# Supplementary Note: Stepwise redesign of a nanobody against a DUF5333 domain-containing protein

The target is the DUF5333 domain-containing protein from *Pseudorhodobacter* sp.

Target: MTKIWPVFLIAATLAMGPALAEGKVPLPQEAHINDQLIAAAAGDILRHTCPTLEARTFVVLTKLAQLKSYTRAQGYDEAEVKLFLKDKAQKARIKASAKAYLSAAGALPDNPDSYCAAGEAEIAKGTQVGSLLRSTK

Starting nanobody, numbered sequentially along the chain: QVQLQESGGGLVQAGGSLRLSCAASAAPIIFPIMGWYRQAPGKERAAAAAASSSGLTAAADSVKGRFTISRDNAKNTVYLQMNSLKPEDTAVYYCAALLNLDDRLDYWGQGTQVTVSS

Structure prediction before any mutation:
């Protein structure tokens, strides 16, 4: 009945930080924030790889404003969110997840045209990634 | 009725600068998003830049590093500083605003002409 593992996790949580560790999921593990960041990163890769895909500037900004409002509503400190977003390891993790998403969508690193096809499919399906993009074709 | 009024357009030489302004009148709230679209001759209207009331900004890749968007929330006014202008920046520039964060563009200005001569 007494497992060392649960006690060890509790102690580690209490050592991490006062304000957010007590009431909120740590930012790297908060599903909604990370899903939004992964979708934005996937859209960013698509628009930089495919010349016929553009960001929908007002939509992108609206999504960022909504995400900022969400972080405040969940009780995250603005300074902590800024540090999380600037952290190189977190940015690398989010970018890797975005690459995995695009690979599953048919994007092949050695074939730039496959990124255009993946982006057009995302737009046509009305996915979260597709909603950030417009096709100039 | 809400009205968006653009100003600051005109004729400028390539490499020059212009500053556009858009003031909202009779607005019931500070708009969450304000920004600029542009329409070049024979082209579809395309987003140029946008700013949130909380200080977030975004810009199209074609204008990044050359155009800077800013806001004065107290005046419900958005500004577009356009530097290093190119002939391809020639367009009618439209102010646009969202009443809420549902990403529908609820309000449009009449447009101001920007002409960049070579």
């Amino acid at each position: 009945m007494t497992k060392i593992w649960p006690v060890f996790l509790i102690a580690a949580t209490l050592a991490m930080g006062p304000a957010l560790a007590e009431g909120k999921v740590p930012l790297p593990q908060e599903a909604h924030i990370n899903d939004q960041l992964i979708a934005a990163a996937a859209g960013d890769i698509l628009r930089h790889t495919c010349p016929t895909l553009e960001a929908r500037t007002f939509v992108v900004l609206t999504k960022l404003a909504q995400l900022k409002s969400y972080t405040r509503a969940q009780g995250y400190d603005e300074a902590e969110v800024k540090l999380f977003l600037k952290d190189k390891a977190q940015k690398a993790r989010i970018k890797a997840s975005a690459k995995a998403y695009l690979s599953a969508a048919g994007a092949l690193p050695d074939n730039p045209d496959s990124y255009c096809a993946a982006g057009e499919a995302e737009i046509a399906k009305g996915t979260q990634v597709g909603s950030l993009l417009r096709s100039t074709k | 009725q809400v009205q968006l009024q653009e100003s600051g357009g005109g004729l400028v030489q390539a490499g020059g600068s212009l500053r556009l302004s858009c003031a909202a009148s009779a607005a019931p709230i500070i708009f969450p998003i304000m920004g600029w679209y542009r329409q070049a001759p024979g082209k579809e209207r395309a987003a140029a830049a946008a700013a949130s009331s909380s200080g977030l900004t975004a810009a199209a890749d074609s204008v990044k590093g050359r155009f800077t968007i800013s806001r004065d929330n107290a005046k419900n006014t958005v500004y577009l500083q356009m530097n290093s202008l190119k002939p391809e920046d020639t367009a009618v520039y439209y102010c646009a605003a969202l009443l809420n964060l549902d990403d529908r563009l609820d309000y449009w200005g009449q447009g101001t002409q920007v002409t960049v001569s070579s």

Binding effects here are inferred from computer-predicted structures of the complex and how favorable their interfaces look; nothing has been measured.

## Step 1. Residues 50, 54, 56 and 103

The changes are Ala50Leu, Ser54Phe and Leu56Arg in CDR2, and Asp103Ile in CDR3. In the parent, here the starting design, Ala50 rests against target Phe58, Ser54 grazes Lys68, Leu56 covers Leu64 and Ala65, and Asp103 lies against Val59.

Ala50Leu, Ser54Phe, Leu56Arg and Asp103Ile binding outlook: likely negative, by a large margin. The parent stays. The model finds no reliable placement for the variant, so its contacts cannot be read. One possible reason is that Arg56 brings charge to a greasy patch.

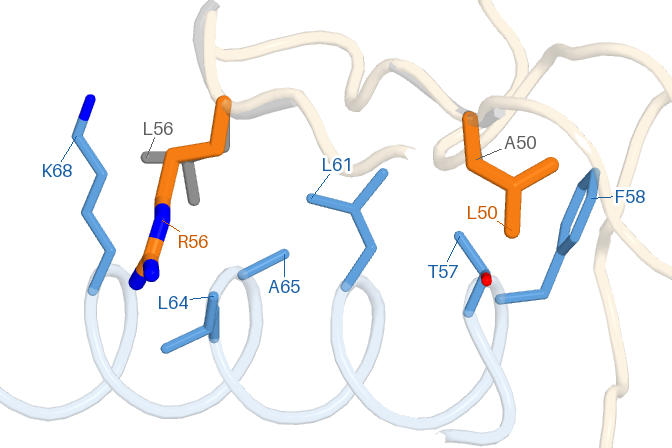
Close-up of Ala50Leu and Leu56Arg near target Phe58, Leu61, Leu64 and Ala65, with the old side chains gray, the new ones orange and the target's residues blue. Here and below, any dashes link polar atoms that lie close in one sampled model; the text counts only contacts that most of the models share.

## Step 2. Residues 33 and 58

Ile33Leu alters CDR1, where Ile33 sits against target Phe58 and Leu61. Ala58Gln alters CDR2, where Ala58 also meets Leu61.

It seems that Ile33Leu with Ala58Gln, when placed in the parent, is strongly unfavorable to predicted binding, and the parent is kept. No dependable pose emerges. The polar amide of Gln58 probably suits Leu61 poorly, though the two changes are not separated.

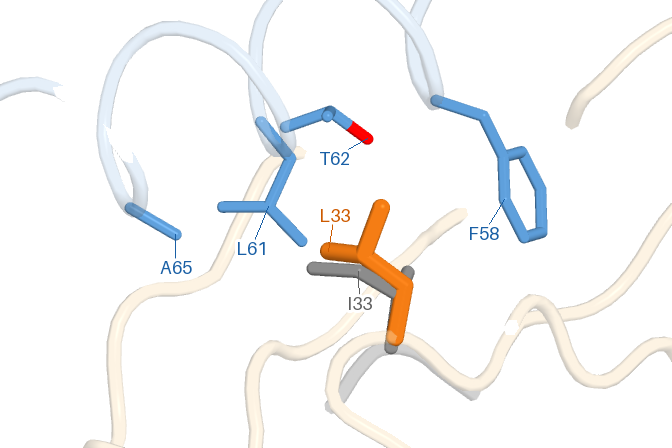
Close-up of Ile33Leu beside target Phe58, Leu61, Thr62 and Ala65.

## Step 3. Residues 35 and 54

Gly35Leu replaces a CDR1 glycine that just reaches target Phe58. Ser54Arg replaces the CDR2 serine that lightly meets Lys68.

The Gly35Leu, Ser54Arg variant is predicted to lose much of its affinity for the target, so the parent is unchanged. Again the modelled complex is too uncertain to yield contacts. Leu35 is far larger than glycine and may not fit beside Phe58; the effect of Arg54 cannot be told apart from it.

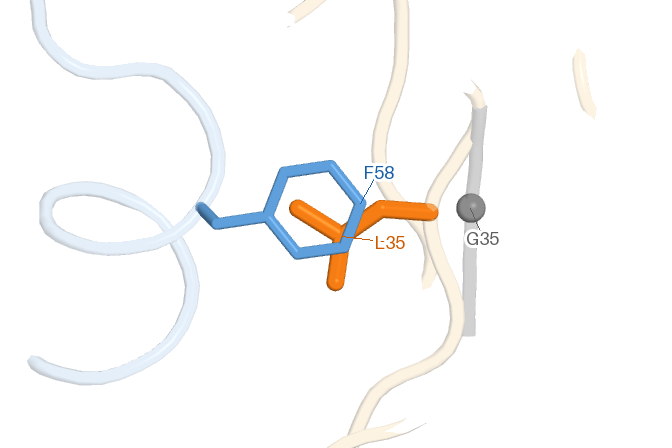
Close-up of Gly35Leu beside target Phe58.

## Step 4. Residues 52, 59, 96 and 105

In CDR2, Ser52Gly and Ala59Phe change residues with marginal contact to target Leu61 and Thr57, respectively. In CDR3, Ala96Pro and Leu105Ile change two residues that both lie against Phe58.

Ser52Gly, Ala59Phe, Ala96Pro and Leu105Ile binding outlook: likely negative, plainly though not drastically. The parent carries on. All four new residues keep the same target partners, and the unchanged Ile33 even adds Thr62. The contacts therefore do not explain the predicted loss.

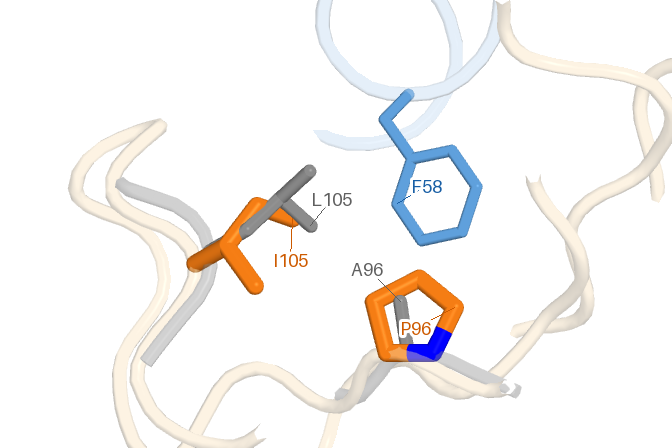
Close-up of Ala96Pro and Leu105Ile beside target Phe58.

## Step 5. Residues 52 and 103

Ser52Asp puts an acid in CDR2 where Ser52 skims target Leu61. Asp103Ser removes one from CDR3, where Asp103 rests on Val59.

It seems that Ser52Asp with Asp103Ser, when placed in the parent, is highly unfavorable to predicted binding; neither change is kept. The prediction gives no trustworthy pose. A charge facing greasy Leu61 is a plausible cause, but the pair was tried only together.

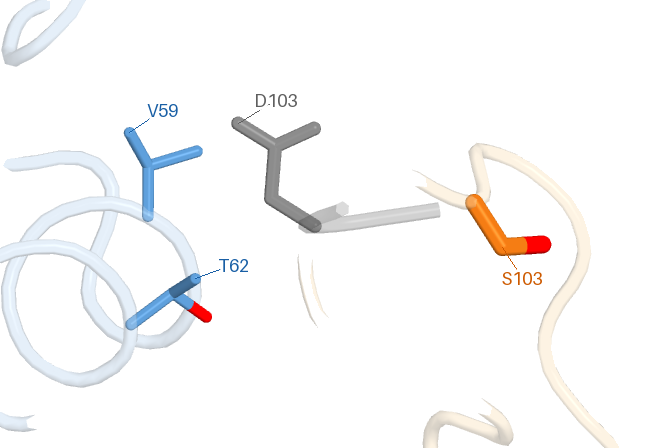
Close-up of Asp103Ser near target Val59 and Thr62.

## Step 6. Residues 50, 56, 96 and 103

Ala50Gly and Leu56Trp fall in CDR2, Ala96Glu and Asp103Tyr in CDR3. In the parent, Ala50 and Ala96 contact target Phe58, Leu56 covers Leu64 and Ala65, and Asp103 meets Val59.

The Ala50Gly, Leu56Trp, Ala96Glu, Asp103Tyr variant is expected to lose affinity for the target, by a clear margin, and the parent remains. The binder shifts. Gly50 has only slight contact with Phe58, Trp56 moves to Leu61, Glu96 forms a salt bridge with Arg134, and Tyr103 grazes target Arg56. Elsewhere, binder Arg45 pairs with Glu54, the Tyr37 side chain hydrogen-bonds to the backbone of Thr57, and Ile33 trades Leu61 for Thr62. Ala58 loses Leu61, and Asp61 loses its salt bridge with Arg47. The new polar contacts probably do not repay what the shift gives up.

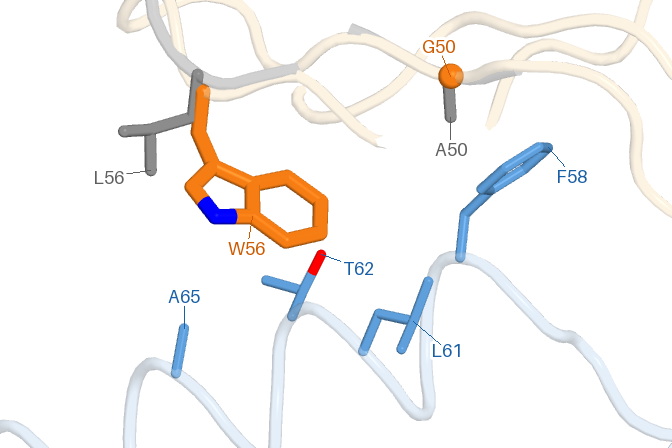
Close-up of Leu56Trp and Ala50Gly near target Phe58, Leu61, Thr62 and Ala65, with the old binder laid onto the new pose.

## Step 7. Residues 50 and 58

Both changes enlarge CDR2 alanines: Ala50Leu, at a residue touching target Phe58, and Ala58Phe, at one touching Leu61.

Ala50Leu and Ala58Phe binding outlook: likely negative, and heavily so. The parent is retained. No pose is predicted with confidence. The added bulk may be more than this closely packed region can take, although which residue matters more is unresolved.

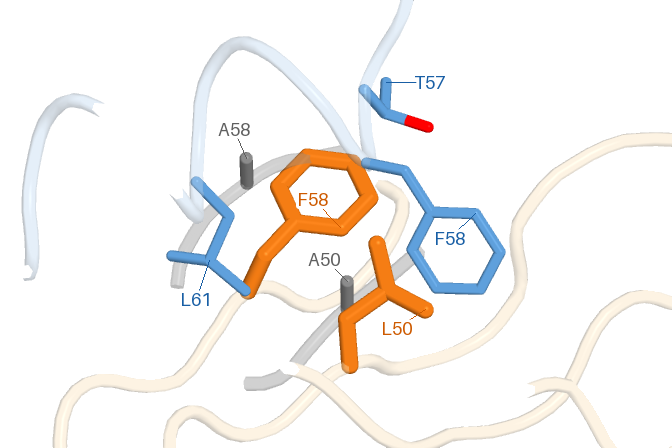
Close-up of Ala50Leu and Ala58Phe near target Thr57, Phe58 and Leu61.

## Step 8. Residues 28, 54, 58 and 102

Pro28Gly in CDR1 and Asp102Asn in CDR3 replace residues with no lasting target contact. In CDR2, Ser54Gly replaces the serine near target Lys68, and Ala58Leu replaces the alanine against Leu61.

It seems that Pro28Gly, Ser54Gly, Ala58Leu and Asp102Asn together, when placed in the parent, are favorable to predicted binding. This variant becomes the new parent. Leu58 now covers Thr57 and Val60, the backbone of Gly54 hydrogen-bonds to Lys68, Asn102 skirts Gln66, and Gly28 remains without contact. The larger greasy surface of Leu58 is a likely contributor, but the four are not tested apart.

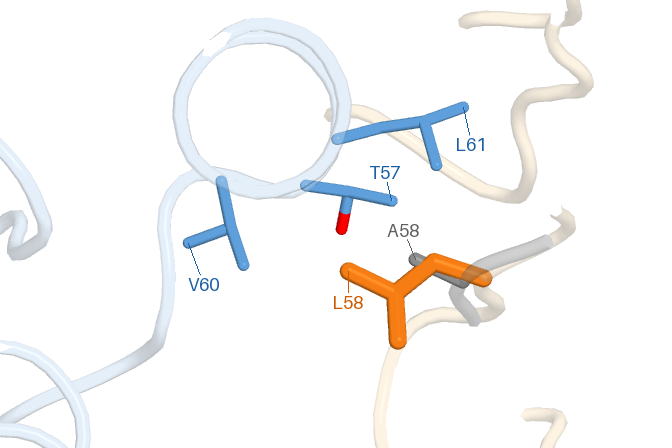
Close-up of Ala58Leu beside target Thr57, Val60 and Leu61.

## Step 9. Residues 98 and 103

Both changes are in CDR3. Leu98Asp replaces a leucine at the margin of target Thr62, and Asp103Ser replaces an aspartate that, in this parent, has no stable partner.

The Leu98Asp, Asp103Ser variant is predicted to keep about the affinity of the parent, which is not replaced. Asp98 still only brushes Thr62, while Ser103 gains a hydrogen bond with it. Meanwhile Glu44 loses its salt bridge with Arg134, and Ala96 loses Phe58. Gains and losses may roughly cancel.

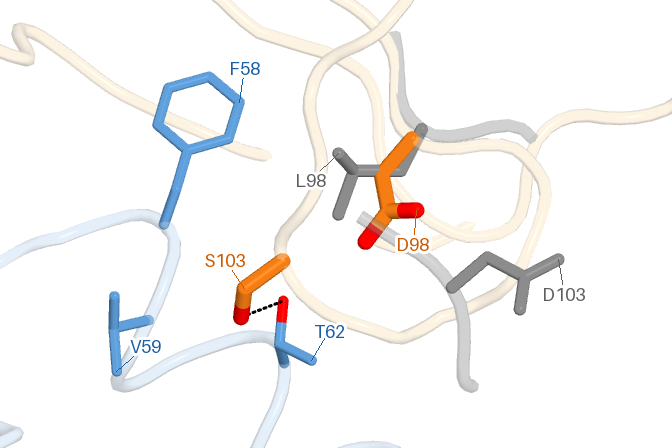
Close-up of Asp103Ser and Leu98Asp near target Phe58, Val59 and Thr62, with the old binder laid onto the new pose.

## Step 10. Residues 35, 51, 58 and 96

Gly35Ile in CDR1 changes a glycine at the edge of target Phe58. In CDR2, Ala51Asp changes a residue just reaching Leu61, and Leu58Ile one lying on Thr57 and Val60. Ala96Ser, in CDR3, changes a residue resting on Phe58.

Gly35Ile, Ala51Asp, Leu58Ile and Ala96Ser binding outlook: likely negative, with a large predicted drop. The parent stands. The model cannot place this variant dependably. Bulk at position 35 is one suspect, but the set does not isolate it.

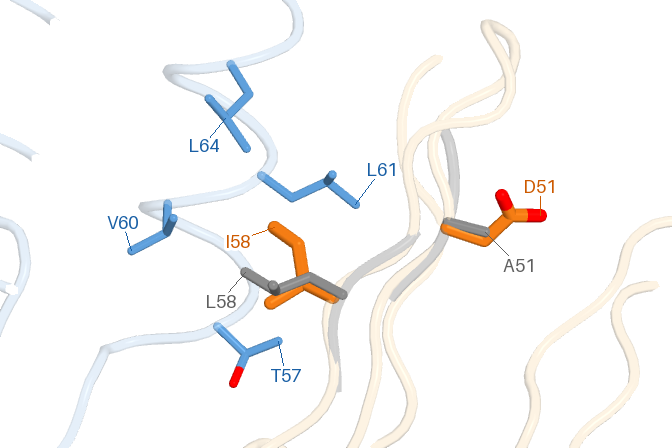
Close-up of Leu58Ile and Ala51Asp near target Thr57, Val60, Leu61 and Leu64.

## Step 11. Residues 56 and 106

Leu56Asn makes polar a CDR2 residue that lies on target Leu64. Asp106His swaps a CDR3 acid without steady contact for an aromatic ring.

It seems that Leu56Asn with Asp106His, when placed in the parent, is favorable to predicted binding, and both are carried forward. Asn56 still rests on Leu64, and His106 now meets Phe58. Ala50 adds Thr57 and Leu58 adds Leu61, while Gly54 loses its backbone hydrogen bond to Lys68. The new aromatic contact with Phe58 may help, though the pair is not split.

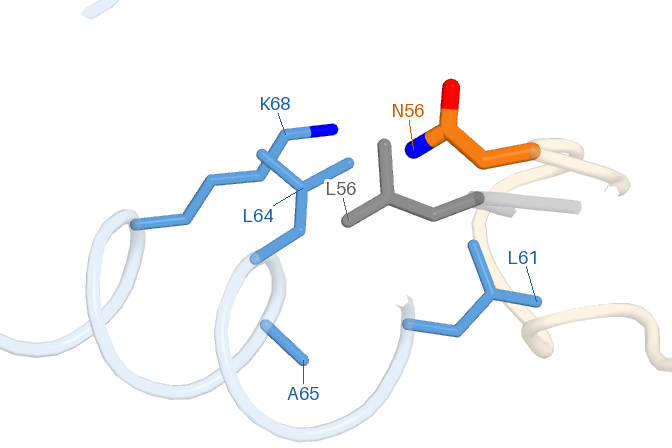
Close-up of Leu56Asn near target Leu61, Leu64, Ala65 and Lys68.

## Step 12. Residues 50, 96, 98 and 106

Ala50Phe is in CDR2, where Ala50 meets target Thr57 and Phe58. Ala96Phe, Leu98Phe and His106Arg are in CDR3, where Ala96 and His106 contact Phe58 and Leu98 grazes Thr62.

The Ala50Phe, Ala96Phe, Leu98Phe, His106Arg variant is predicted to lose affinity for the target, and severely. The parent persists. No readable interface results. Three added phenylalanines probably overcrowd the surface around Phe58.

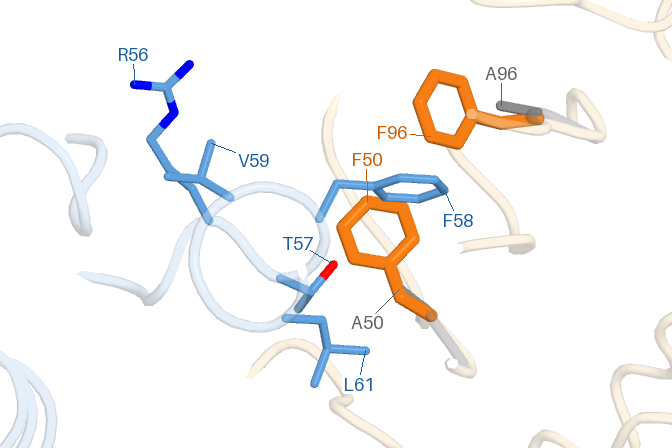
Close-up of Ala50Phe and Ala96Phe near target Arg56, Thr57, Phe58, Val59 and Leu61.

## Step 13. Residues 33 and 35

Two CDR1 residues change: Ile33Phe, where Ile33 spans target Phe58, Leu61 and Thr62, and Gly35Thr, at the glycine skimming Phe58.

Ile33Phe and Gly35Thr binding outlook: likely negative, again by a wide margin. The parent is kept. The predicted pose is unreliable. Both side chains are larger than those they replace, so crowding is the simplest inference.

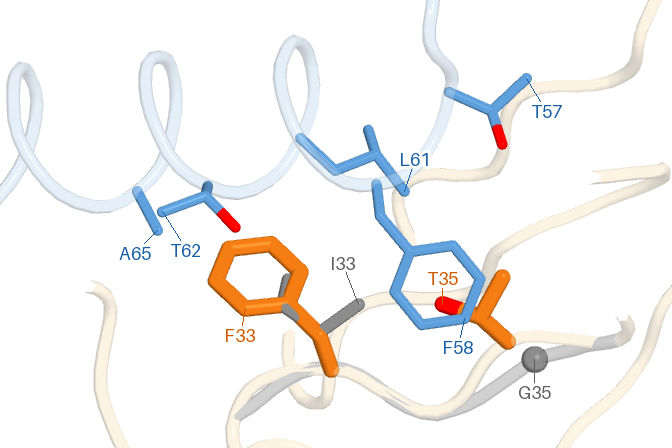
Close-up of Ile33Phe and Gly35Thr near target Thr57, Phe58, Leu61, Thr62 and Ala65.

## Step 14. Residues 52, 57, 58 and 101

In CDR2, Ser52Pro and Thr57Asn alter residues on the fringe of target Leu61, and Leu58Asp alters one covering Thr57, Val60 and Leu61. In CDR3, Leu101Tyr alters a leucine that lies on Thr62, Ala65 and Gln66 and whose backbone hydrogen-bonds to Gln66.

It seems that Ser52Pro, Thr57Asn, Leu58Asp and Leu101Tyr, when placed in the parent, are very unfavorable to predicted binding; none is adopted. The binder takes a different pose. Pro52 meets Thr57, Asn57 has no steady partner, Asp58 meets Phe58, and Tyr101 reaches Gly43, Asp44, Arg47, Ala55, Val60 and Leu132. Losing the greasy Leu58 for a charge may undermine the original arrangement.

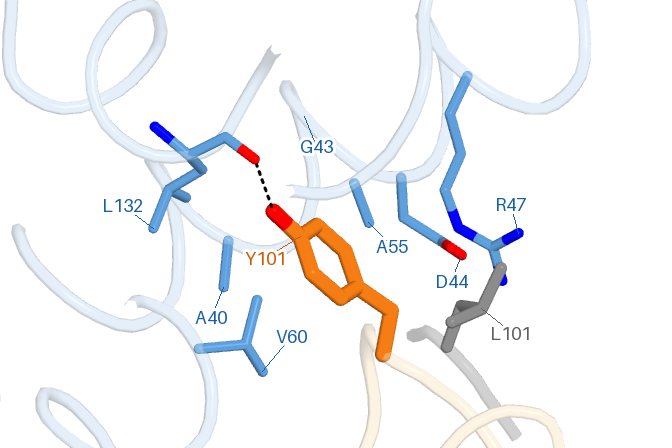
Close-up of Leu101Tyr near target Gly43, Asp44, Arg47, Ala55, Val60 and Leu132, with the old binder laid onto the new pose.

## Step 15. Residues 50, 58, 101 and 106

Ala50Phe and Leu58Gln are in CDR2, Leu101Trp and His106Trp in CDR3. Ala50 touches target Thr57 and Phe58; Leu58 covers Thr57, Val60 and Leu61; Leu101 holds Thr62, Ala65 and Gln66, with its backbone hydrogen bond to Gln66; His106 meets Phe58.

The Ala50Phe, Leu58Gln, Leu101Trp, His106Trp variant is expected to lose affinity for the target by a large amount, leaving the parent in place. No settled pose is predicted. Three larger aromatic side chains likely strain the fit, while Gln58 gives up greasy contact.

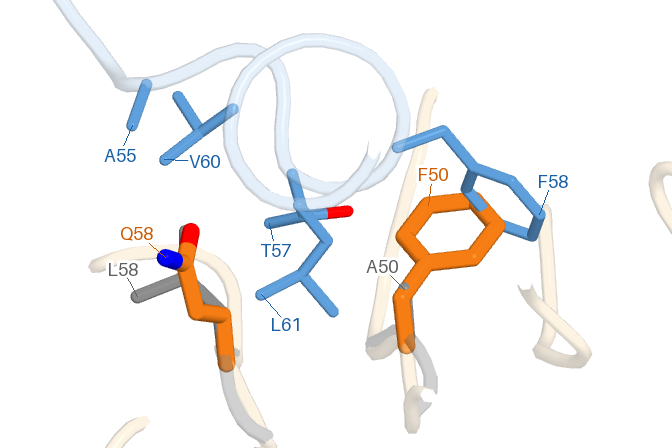
Close-up of Leu58Gln and Ala50Phe near target Ala55, Thr57, Phe58, Val60 and Leu61.

## Step 16. Residues 31, 56, 103 and 105

Phe31Pro in CDR1, and Asp103Ser and Leu105Tyr in CDR3, replace residues without steady target contact. Asn56Leu restores the starting leucine in CDR2, where Asn56 rests on target Leu64.

Phe31Pro, Asn56Leu, Asp103Ser and Leu105Tyr binding outlook: likely positive, and all four are carried forward. Leu56 keeps Leu64, and the other three still lack steady contacts. Nearby, Ala47 gains Thr57, Ala50 exchanges Thr57 for Leu61, and Leu98 gains Thr62 as Leu101 loses it. These small rearrangements do not clearly explain the predicted gain.

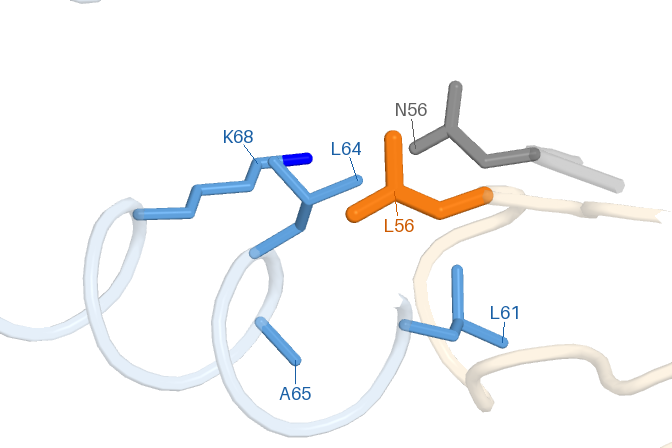
Close-up of Asn56Leu near target Leu61, Leu64, Ala65 and Lys68.

## Final design

The Step 16 variant is the overall best, predicted to bind far better than the starting nanobody, with a confidently modelled interface.

Final nanobody: QVQLQESGGGLVQAGGSLRLSCAASAAGIIPPIMGWYRQAPGKERAAAAAASSGGLTLAADSVKGRFTISRDNAKNTVYLQMNSLKPEDTAVYYCAALLNLNSRYHYWGQGTQVTVSS

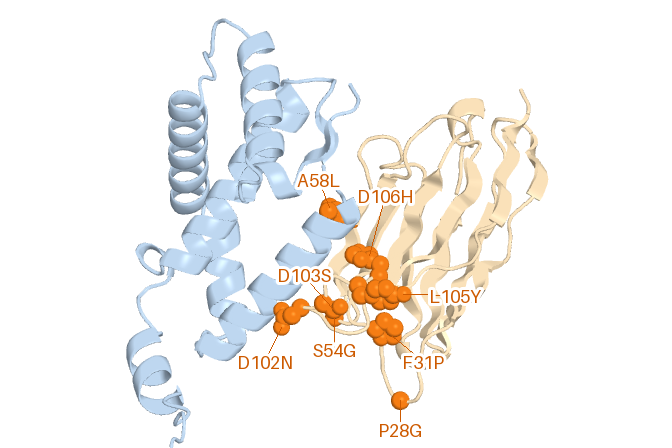
The whole final complex, with the target pale blue, the binder pale orange and the side chains that differ from the start shown as orange spheres.

## What this target wants from a binder

The predictions favor a compact, greasy surface centered on target Phe58. Ile33, Tyr37, Ala47, Ala50, Ala96, Leu98 and His106 all meet it in the final design. Small residues suit positions 35 and 50: every larger replacement falls in a strongly disfavored set, and Gly50 in a milder one. Ala96 also looks best left alone, since Pro, Glu, Ser and Phe all appear in losing sets.

Position 58 favors leucine, which covers Thr57, Val60 and Leu61; sets with Gln, Asp, Phe or Ile there fare badly. Position 56 accepts Leu or Asn against Leu64, whereas the sets with Arg or Trp lose. Leu101, beside Ala65 and Gln66, is best kept, as is Ile33. His106 is favored over Arg or Trp. Position 103 tolerates serine.

At the rim, Asp61 pairs with Arg47 and Glu44 with Arg134. Acids suit these basic residues, although losing the Glu44 pair coincides with a neutral result, so its value is uncertain. The main things to avoid are bulk near Phe58 and charge at positions 51, 52 or 58, facing Leu61. Because the changes were always tried in groups, each of these preferences remains provisional.